The target was a bacterial MBL fold metallo-hydrolase.

Target sequence: MIIHTIHVGITQTNCYVVGCEETHEGVVIDPGGHPQRILKVVEESGLTIRYILNTHCHFDHMGANAEIVAATGAPLALHPAELPMLQARGGAALFGVQVNESPMPDIELEPGQVLKVGTLRFQVLHTPGHSPGSVTFYSEEEGVAFDGDVLFQMGIGRTDLPGGSFDTLMHSIREVLFTMPDETTIYSGHGPKTTVGHEKRSNPWLK

Starting nanobody, numbered sequentially along the chain: QVQLQESGGGLVQPGGSLRLSCAASGTIFRFLELGWYRQAPGKERELVASITAFGITYYAESVEGRFTISRDNVKNTLYLQMNSLKPEDTAMYYCRDIEGGSWGQGTQVTVSS

Co-folded model of the target and the binder:
């Protein structure tokens, strides 16, 4: 599995360019800004983009959707509960920020759905609480999950934005993420990667 | 990348007060969710208090009513006002950009018994 982390936008969102080593098919996860920087990584990696994925539709995760769709021709996929936020430009106005409108998704993700990217398989897991339609893209075979803003190293996603719920977020972490093997690597929407095992032992929010 | 620098630690008697500061640079401060954590020798790092970009606060039960977290978005500075200090508050105190994962270097608070 090829994984490139690109820090994008004014919030330094982790945009992931992920690819199958065998077929060079890939995905772009959370293109939140800096579309030229993302596209340069896609070009240099030699990847053919099969999906543009949003873990959720806050502005810093969707802000470059339009540019990446236009350049790659790839379908945009996201959970339908995120559509009000997507159509409100990811809530950028709450922060005094402007972002471009996103196209509507070509694919509305369903919990339990499997996305195939070459030989890679990503299970779509519903992990709400930071937002109502937050999803995690989980590859069991590769031992990795891209969870957006659900679980951070020594932190958790905020729940004070519209549609957020602390109790829902805690359920998603404990009953979805923490059921994965302890060695599973979590690629968060911000900050450093972590593991399920590390956060079970050490995350002060979850003790 | 966010860079964080704590200050204001020191030696204080029980019942005393300290104010910790954390200066931030390298990002847009007003967007950050920020927290104070502490670590006593041989113990795990624990959350003390947090504050969202919109000023919503959280406090650990052990410090509620004694500590006050605040932020100054003009000076790009996070604060922790610590009143009624106890020996069990002795620790290295760290500020953190909770989402971005950056830690400060820490400031020592020692409450002598």
């Amino acid at each position: 599995m090829i994984i490139h982390t690109i820090h994008v936008g004014i919030t330094q969102t982790n945009c992931y360019v992920v690819g199958c080593e065998e077929t060079h098919e890939g995905v772009v996860i959370d293109p939140g800004g800096h579309p030229q920087r993302i596209l340069k990584v896609v070009e240099e990696s030699g990847l053919t983009i099969r999906y543009i994925l949003n873990t959720h539709c806050h502005f810093d995760h969707m802000g470059a959707n339009a540019e990446i769709v236009a350049a790659t021709g790839a379908p945009l996929a996201l959970h339908p509960a995120e559509l009000p936020m997507l159509q409100a430009r990811g809530g950028a106005a709450l922060f005094g920020v402007q972002v471009n409108e996103s196209p509507m998704p070509d694919i509305e993700l369903e919990p339990g759905q499997v996305l195939k990217v070459g030989t890679l398989r990503f299970q779509v897991l519903h992990t709400p609480g930071h937002s109502p339609g937050s999803v995690t893209f989980y590859s069991e075979e590769e031992g990795v999950a891209f969870d957006g803003d659900v679980l951070f190293q020594m932190g958790i996603g905020r729940t004070d934005l519209p549609g957020g719920s602390f109790d829902t977020l805690m359920h998603s972490i404990r009953e979805v993420l923490f059921t994965m093997p302890d060695e599973t690597t979590i690629y968060s929407g911000h900050g450093p990667k972590t593991t399920v095992g590390h956060e079970k032992r050490s995350n002060p929010w979850l003790k | 990348q966010v860079q964080l620098q704590e200050s204001g630690g020191g030696l204080v008697q029980p019942g005393g007060s300290l104010r910790l500061s954390c200066a931030a640079s390298g990002t847009i401060f007003r967007f950050l969710e920020l927290g104070w954590y502490r670590q006593a020798p041989g113990k795990e790092r624990e959350l003390v208090a947090s504050i969202t970009a919109f000023g919503i606060t959280y406090y650990a039960e052990s410090v509620e009513g004694r500590f006050t977290i605040s932020r100054d978005n003009v000076k790009n500075t996070l604060y922790l006002q610590m009143n009624s200090l106890k020996p069990e508050d002795t620790a290295m105190y760290y500020c953190r950009d909770i989402e971005g994962g950056s830690w400060g270097q820490g400031t020592q608070v020692t409450v002598s018994s």

Every structure and binding outcome described here was predicted by computation, not measured.

## Mutant 1: T52N

The swap T52N in CDR2 was computed to be unfavorable. The binder's threonine had both hydrogen-bonded to target D160 and rested against it, whereas asparagine only grazed it. Binder I28 also lost contact with target I10. Asparagine can donate hydrogen bonds too, but its longer, flat amide probably suited this spot less well than a compact threonine. The starting design remained the running best.

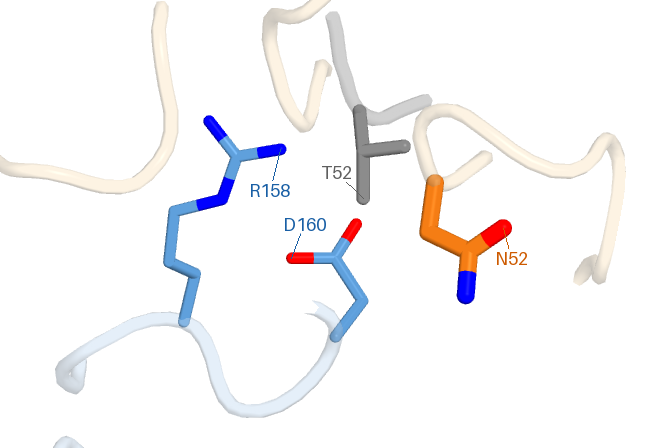
T52N beside target R158 and D160, with the old side chain in gray, the new one in orange and target residues in blue. Here and below, any dashes link polar atoms that lie close in one sampled model; the discussion ignores those that don't recur across predictions.

## Mutant 2: A53V and R96A

Pairing A53V in CDR2 with R96A in CDR3 gave a predicted loss. Valine made fuller contact with target F95 than alanine had, but removing the arginine ended its hydrogen bonds to the backbone of target Q153 and M154. The binder also lost the hydrogen bonds from Y37 to the target M154 backbone and from T52 to target D160, while its E33 came near the like-charged target D160.

New contacts, including binder I98 against target W205, apparently did not compensate. The missing arginine was a plausible cause, though the pair did not isolate it, and neither swap was kept.

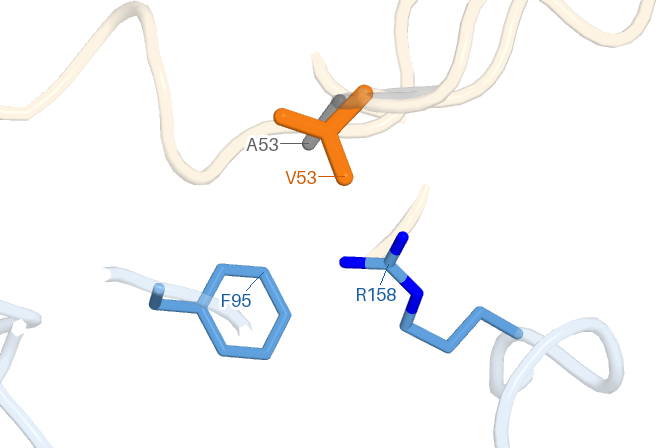
A53V with target F95 and R158.

## Mutant 3: E33N

Predicted affinity increased with E33N in CDR1. The glutamate had hardly reached target R158, while the shorter asparagine settled against it, and binder F54 picked up a contact with target L94.

An acid might seem the natural partner for an arginine, but this glutamate had formed no salt bridge. With the acidic target D160 also nearby, a neutral amide may have been easier to accommodate. This mutant became the running best.

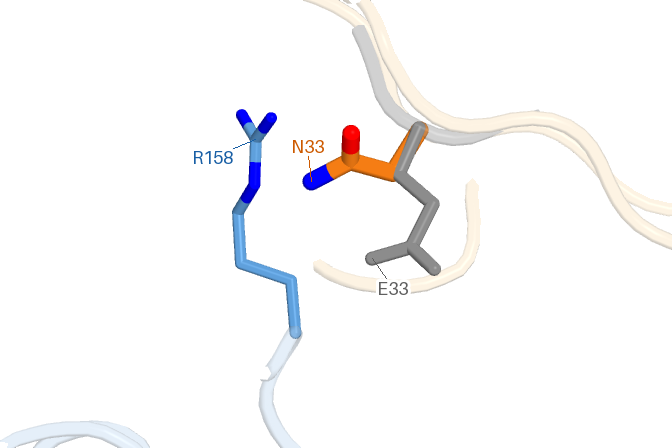
E33N next to target R158.

## Mutant 4: F31D

F31D, also in CDR1, was predicted to be very harmful. The phenylalanine had nestled among target I10, T11, F95 and V97, a largely hydrophobic cluster. The aspartate mutant could not be placed reliably on the target, so its contacts were unknown. A small charged group would cover little of that surface and be costly to strip of water, which likely explained the result. F31 stayed.

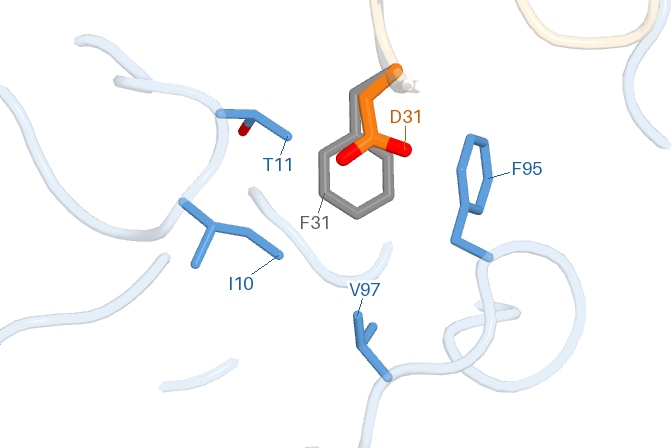
F31D among target I10, T11, F95 and V97, with the mutant laid onto the earlier design's pose.

## Mutant 5: R96S and E99Y

Two CDR3 swaps, R96S and E99Y, together produced a large predicted loss. Serine had no lasting contact where arginine had bonded to the target backbone. The glutamate had lain against target F152 and H190, close to the like-charged D149. Tyrosine instead lay along target I156, G157, R158 and W205, with its backbone hydrogen-bonding to I156 and W205.

The whole binder shifted, gaining some CDR1 contacts but separating its N33 from target R158 and its Y37 from target M154 and P204. The new contacts thus came at the expense of established ones. Neither swap could be blamed alone, and both were dropped.

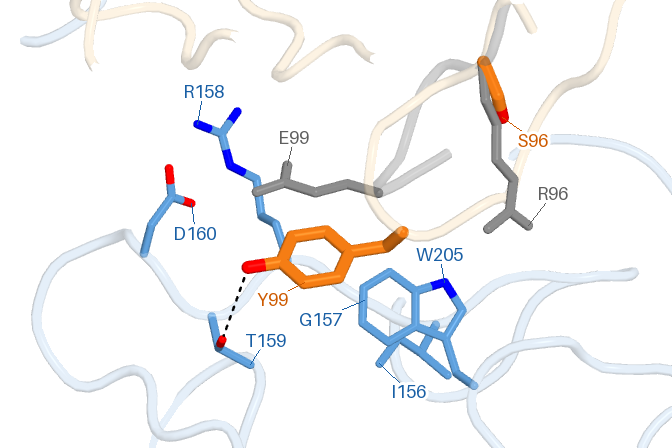
E99Y and R96S with target I156, G157, R158, T159, D160 and W205, the old binder laid onto the new pose.

## Mutant 6: T52N

On the background carrying N33, T52N sharply decreased predicted affinity. Here the threonine had touched both target R158 and D160. Asparagine preserved the hydrogen bond to D160 but not the contact with R158. Nearby, binder F54 left target L94 and F95 for D160, and binder I56 lost its contact with D160.

Keeping the hydrogen bond was therefore not enough. Threonine's shape probably also helped seat the surrounding loop, and the running best retained it.

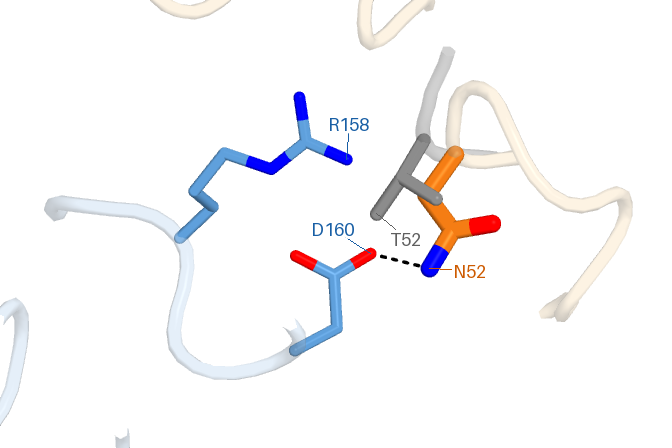
T52N alongside target R158 and D160.

## Mutant 7: E99H

On its own, E99H in CDR3 was computed to be strongly unfavorable. Histidine removed the like-charge pairing with target D149, but it also abandoned target F152 and H190 for R158. The binder moved, and its I28, N33 and Y37 lost their respective contacts with target I10, R158 and the M154 backbone, although N33 found a hydrogen bond to target D160.

The glutamate's fit seemed to matter more than any repulsion it suffered, though the contacts did not fully explain why. E99 was retained.

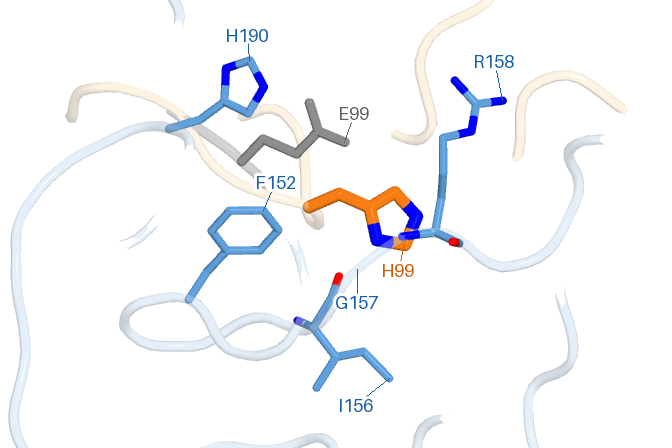
E99H with target F152, I156, G157, R158 and H190.

## Mutant 8: R96L

A large predicted loss followed R96L in CDR3. Leucine only brushed target M154 and could not replace the hydrogen bonds to the backbone of target Q153 and M154. Binder E99 also lost target H190, and binder F54 exchanged target L94 for R158.

This single swap isolated a position previously changed only in pairs. Alanine, serine and leucine all lack arginine's long reach and its guanidinium group, a good donor to backbone carbonyls, which could account for the trouble with each. The running best was unchanged.

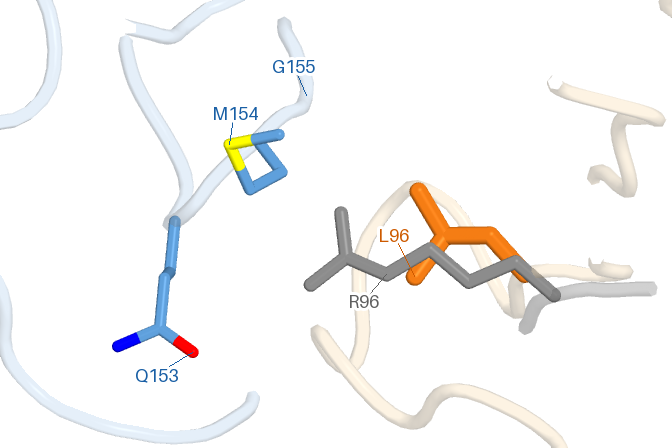
R96L near target Q153, M154 and G155.

## Mutant 9: F54W and E99L

Combining F54W in CDR2 with E99L in CDR3 was predicted to be severely harmful. Beforehand, F54 had contacted target L94, F95 and L161, and E99 had contacted target F152 and H190. No dependable binding arrangement emerged for the mutant. Tryptophan may have been too bulky, or leucine a poor substitute for glutamate, but these possibilities could not be separated. Both swaps were discarded.

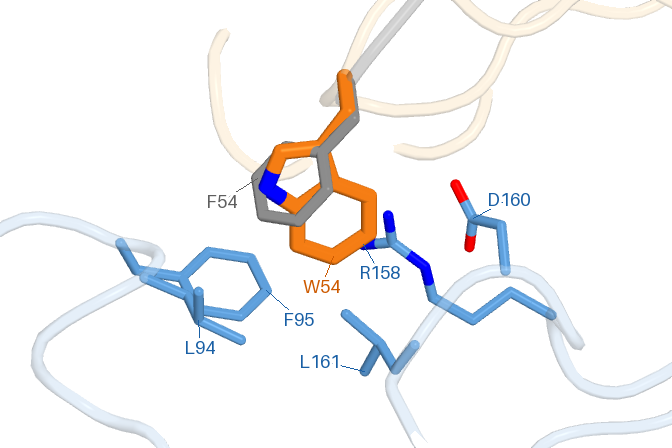
F54W with target L94, F95, R158, D160 and L161, the mutant laid onto the earlier design's pose.

## Mutant 10: F54L

The CDR2 swap F54L brought a predicted gain. Leucine held on to target F95 while giving up the phenylalanine's contacts with target L94 and L161. The contacts alone did not explain the improvement. One possibility was that a smaller, flexible hydrophobic side chain met F95 with less strain. F54L joined E33N in the running best.

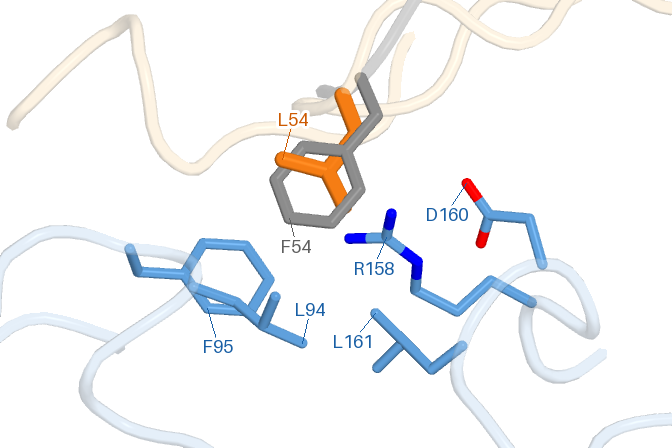
F54L with target L94, F95, R158, D160 and L161.

## Mutant 11: I56L and E99W

Predicted affinity decreased steeply when I56L in CDR2 was combined with E99W in CDR3. Leucine lay against target D160 much as isoleucine had. Tryptophan kept the contacts with target F152 and H190 and added T11, but the hydrogen bond between the backbones of binder residue 99 and target G191 disappeared.

The bulky ring was the likelier culprit, since E99H alone had also fared poorly, but a contribution from I56L could not be excluded. Neither was carried forward.

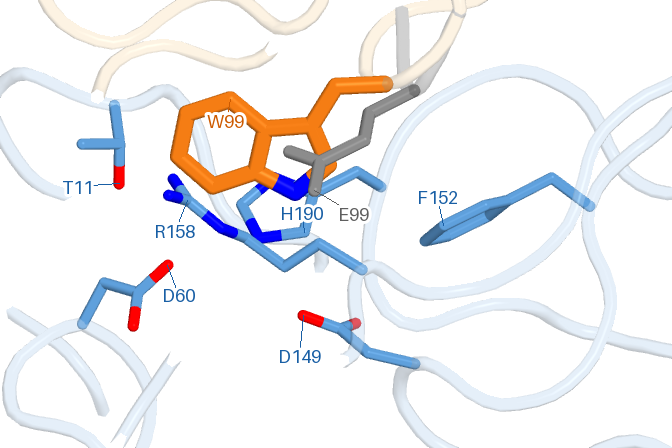
E99W with target T11, D60, D149, F152, R158 and H190.

## Mutant 12: L54I

L54I in CDR2 was computed to be highly unfavorable. Where leucine had met target F95, isoleucine leaned against the charged target D160, and binder T52 lost its close fit with target R158.

The two side chains are isomers, but isoleucine branches right next to the backbone, whereas leucine and phenylalanine branch one carbon farther out. That geometry may have kept it from reaching F95. Leucine stayed in the running best.

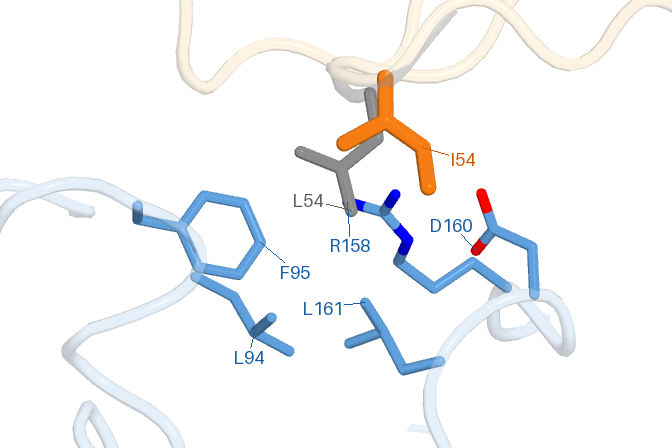
L54I with target L94, F95, R158, D160 and L161.

## Mutant 13: L32I and I56G

Together, L32I in CDR1 and I56G in CDR2 were predicted to be helpful. Binder residue 32 had no persistent contact with the target before or after. Glycine at 56 gave up most of the isoleucine's contact with target D160, and binder Y58 gained a contact with target F166.

Removing a hydrophobic side chain from beside an acid may have helped, perhaps also letting Y58 approach its aromatic partner. However, L32I could have acted indirectly through the shape of CDR1, so the credit belonged to the pair. Both entered the running best.

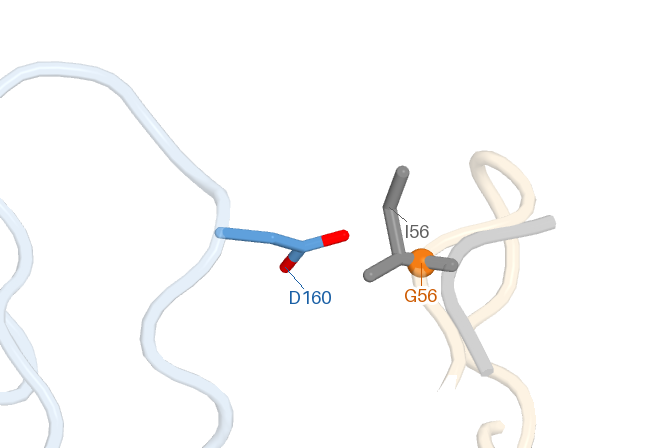
I56G beside target D160.

## Mutant 14: R30Y and G56W

The combination of R30Y in CDR1 and G56W in CDR2 led to a large predicted loss. R30 had hydrogen-bonded to the backbone of target F95, while G56 had sat just at the edge of target D160. The mutant's position on the target was too uncertain to read new contacts. Loss of the arginine's bond and crowding by tryptophan were both plausible causes, and the running best stood.

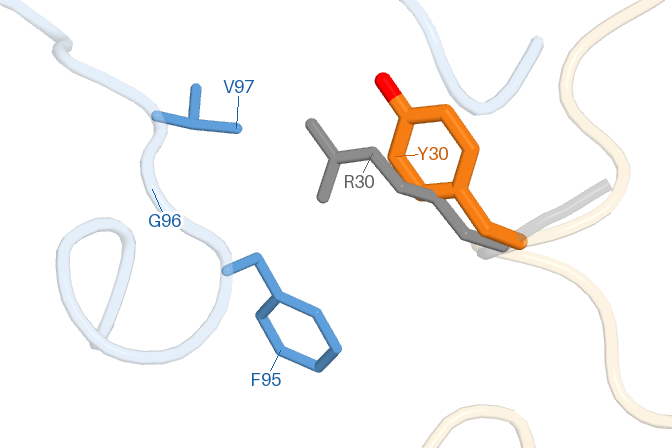
R30Y near target F95, G96 and V97.

## Mutant 15: G101P

G101P in CDR3 was predicted to be harmless, leaving the design about where it had been. Proline rested against target P192, which glycine had only skimmed, but binder Y37 lost its hydrogen bond to the target M154 backbone. The two effects may have roughly cancelled. With no clear advantage, the swap was not adopted.

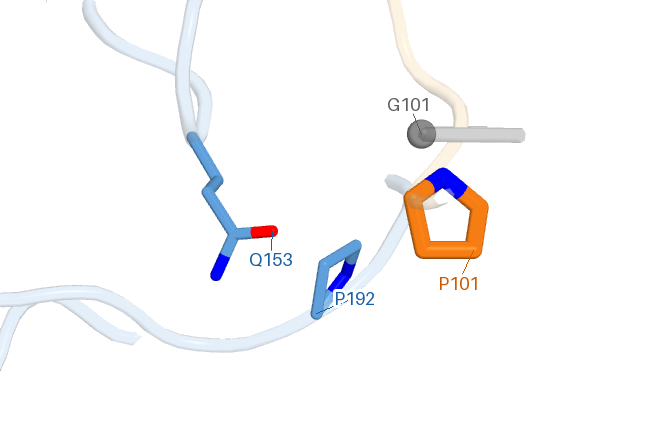
G101P with target Q153 and P192.

## Mutant 16: G100D

With G100D in CDR3, predicted affinity decreased greatly. Glycine had made only glancing contact with target G191 and P192, and aspartate found no stable partner. The binder shifted, pulling its I28 off target I10 and its F31 off target I10 and T11. New contacts with target R158, D160 and W205 apparently did not make up for this.

Glycine may have been needed for its small size or backbone flexibility, and an added charge beside binder E99 may also have hurt. G100 was kept.

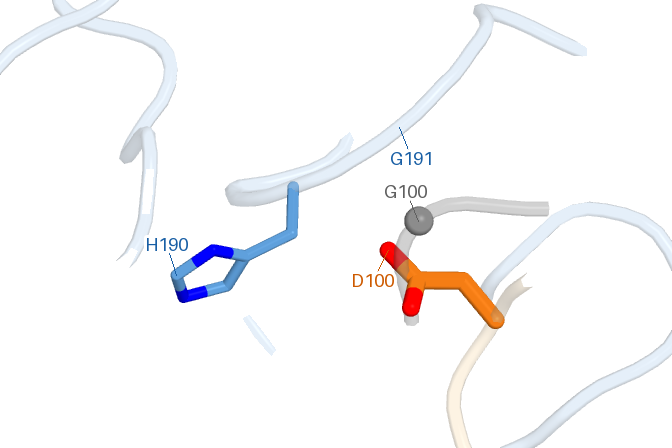
G100D near target H190 and G191.

## Mutant 17: T52I

The CDR2 swap T52I was predicted to be very harmful. In the running best, threonine hydrogen-bonded to both target R158 and D160 and fitted closely against them. The isoleucine mutant yielded no trustworthy model of the complex.

Isoleucine shares threonine's branching but is larger and has no hydroxyl. Taken with the asparagine mutants, this suggested that the site needed both a compact shape and a polar group. The swap was left out.

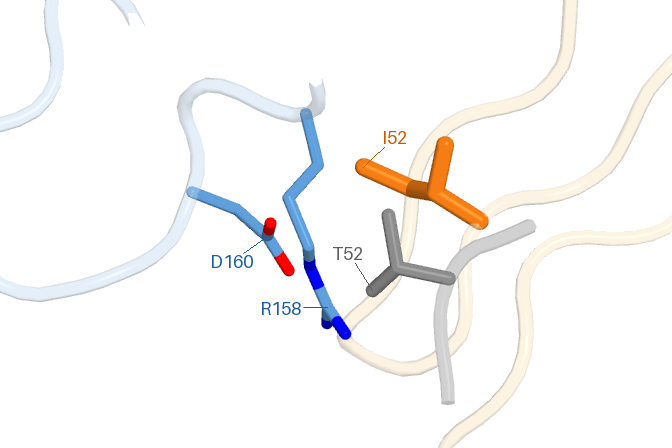
T52I with target R158 and D160.

## What the predictions favored

The best design overall was mutant 13, carrying L32I, E33N, F54L and I56G. Its interface was modelled with confidence, and its predicted binding was far better than that of the starting nanobody.

Final sequence: QVQLQESGGGLVQPGGSLRLSCAASGTIFRFINLGWYRQAPGKERELVASITALGGTYYAESVEGRFTISRDNVKNTLYLQMNSLKPEDTAMYYCRDIEGGSWGQGTQVTVSS

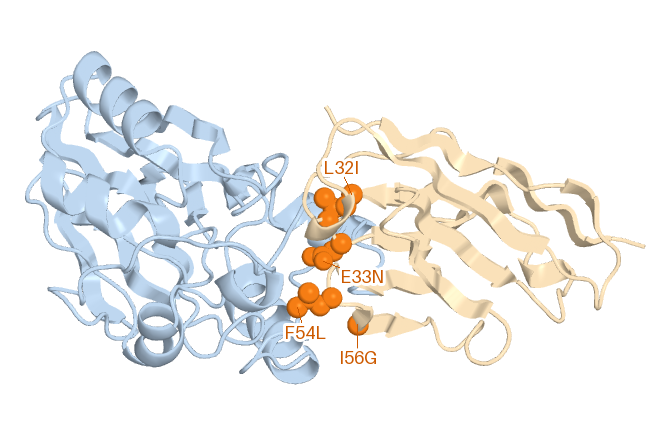
The final complex, with the target in pale blue, the binder in pale orange and side chains that differ from the start as orange spheres.

The predictions favored hydrophobic cover for target I10, T11, F95 and V97, supplied chiefly by the binder's aromatic F31, with I28 and L54 alongside. At binder position 54, leucine did better than phenylalanine or isoleucine. Around target R158 and D160, small, neutral hydrogen-bonding side chains were preferred, namely binder T52 and N33. Glycine at binder position 56 was favored in company with I32.

On the CDR3 side, the models favored R96 for bonding to the backbone of target Q153 and M154, E99 against target F152 and H190 despite the nearby D149, and glycine at 100. Other binder residues supported the modelled interface without being tested individually: R30 bonded to the target F95 backbone, Y58 met target F166 and W205, and S50 also touched W205. From the framework, Y37, L47 and W103 covered target M154, P204 and W205, and E44 formed a salt bridge with target K207.

The predictions argued against aspartate at binder positions 31 and 100, asparagine or isoleucine at 52, isoleucine at 54, and any tested replacement of R96 or E99. They also gave no support to adding contacts at the cost of shifting the binder away from those it already had.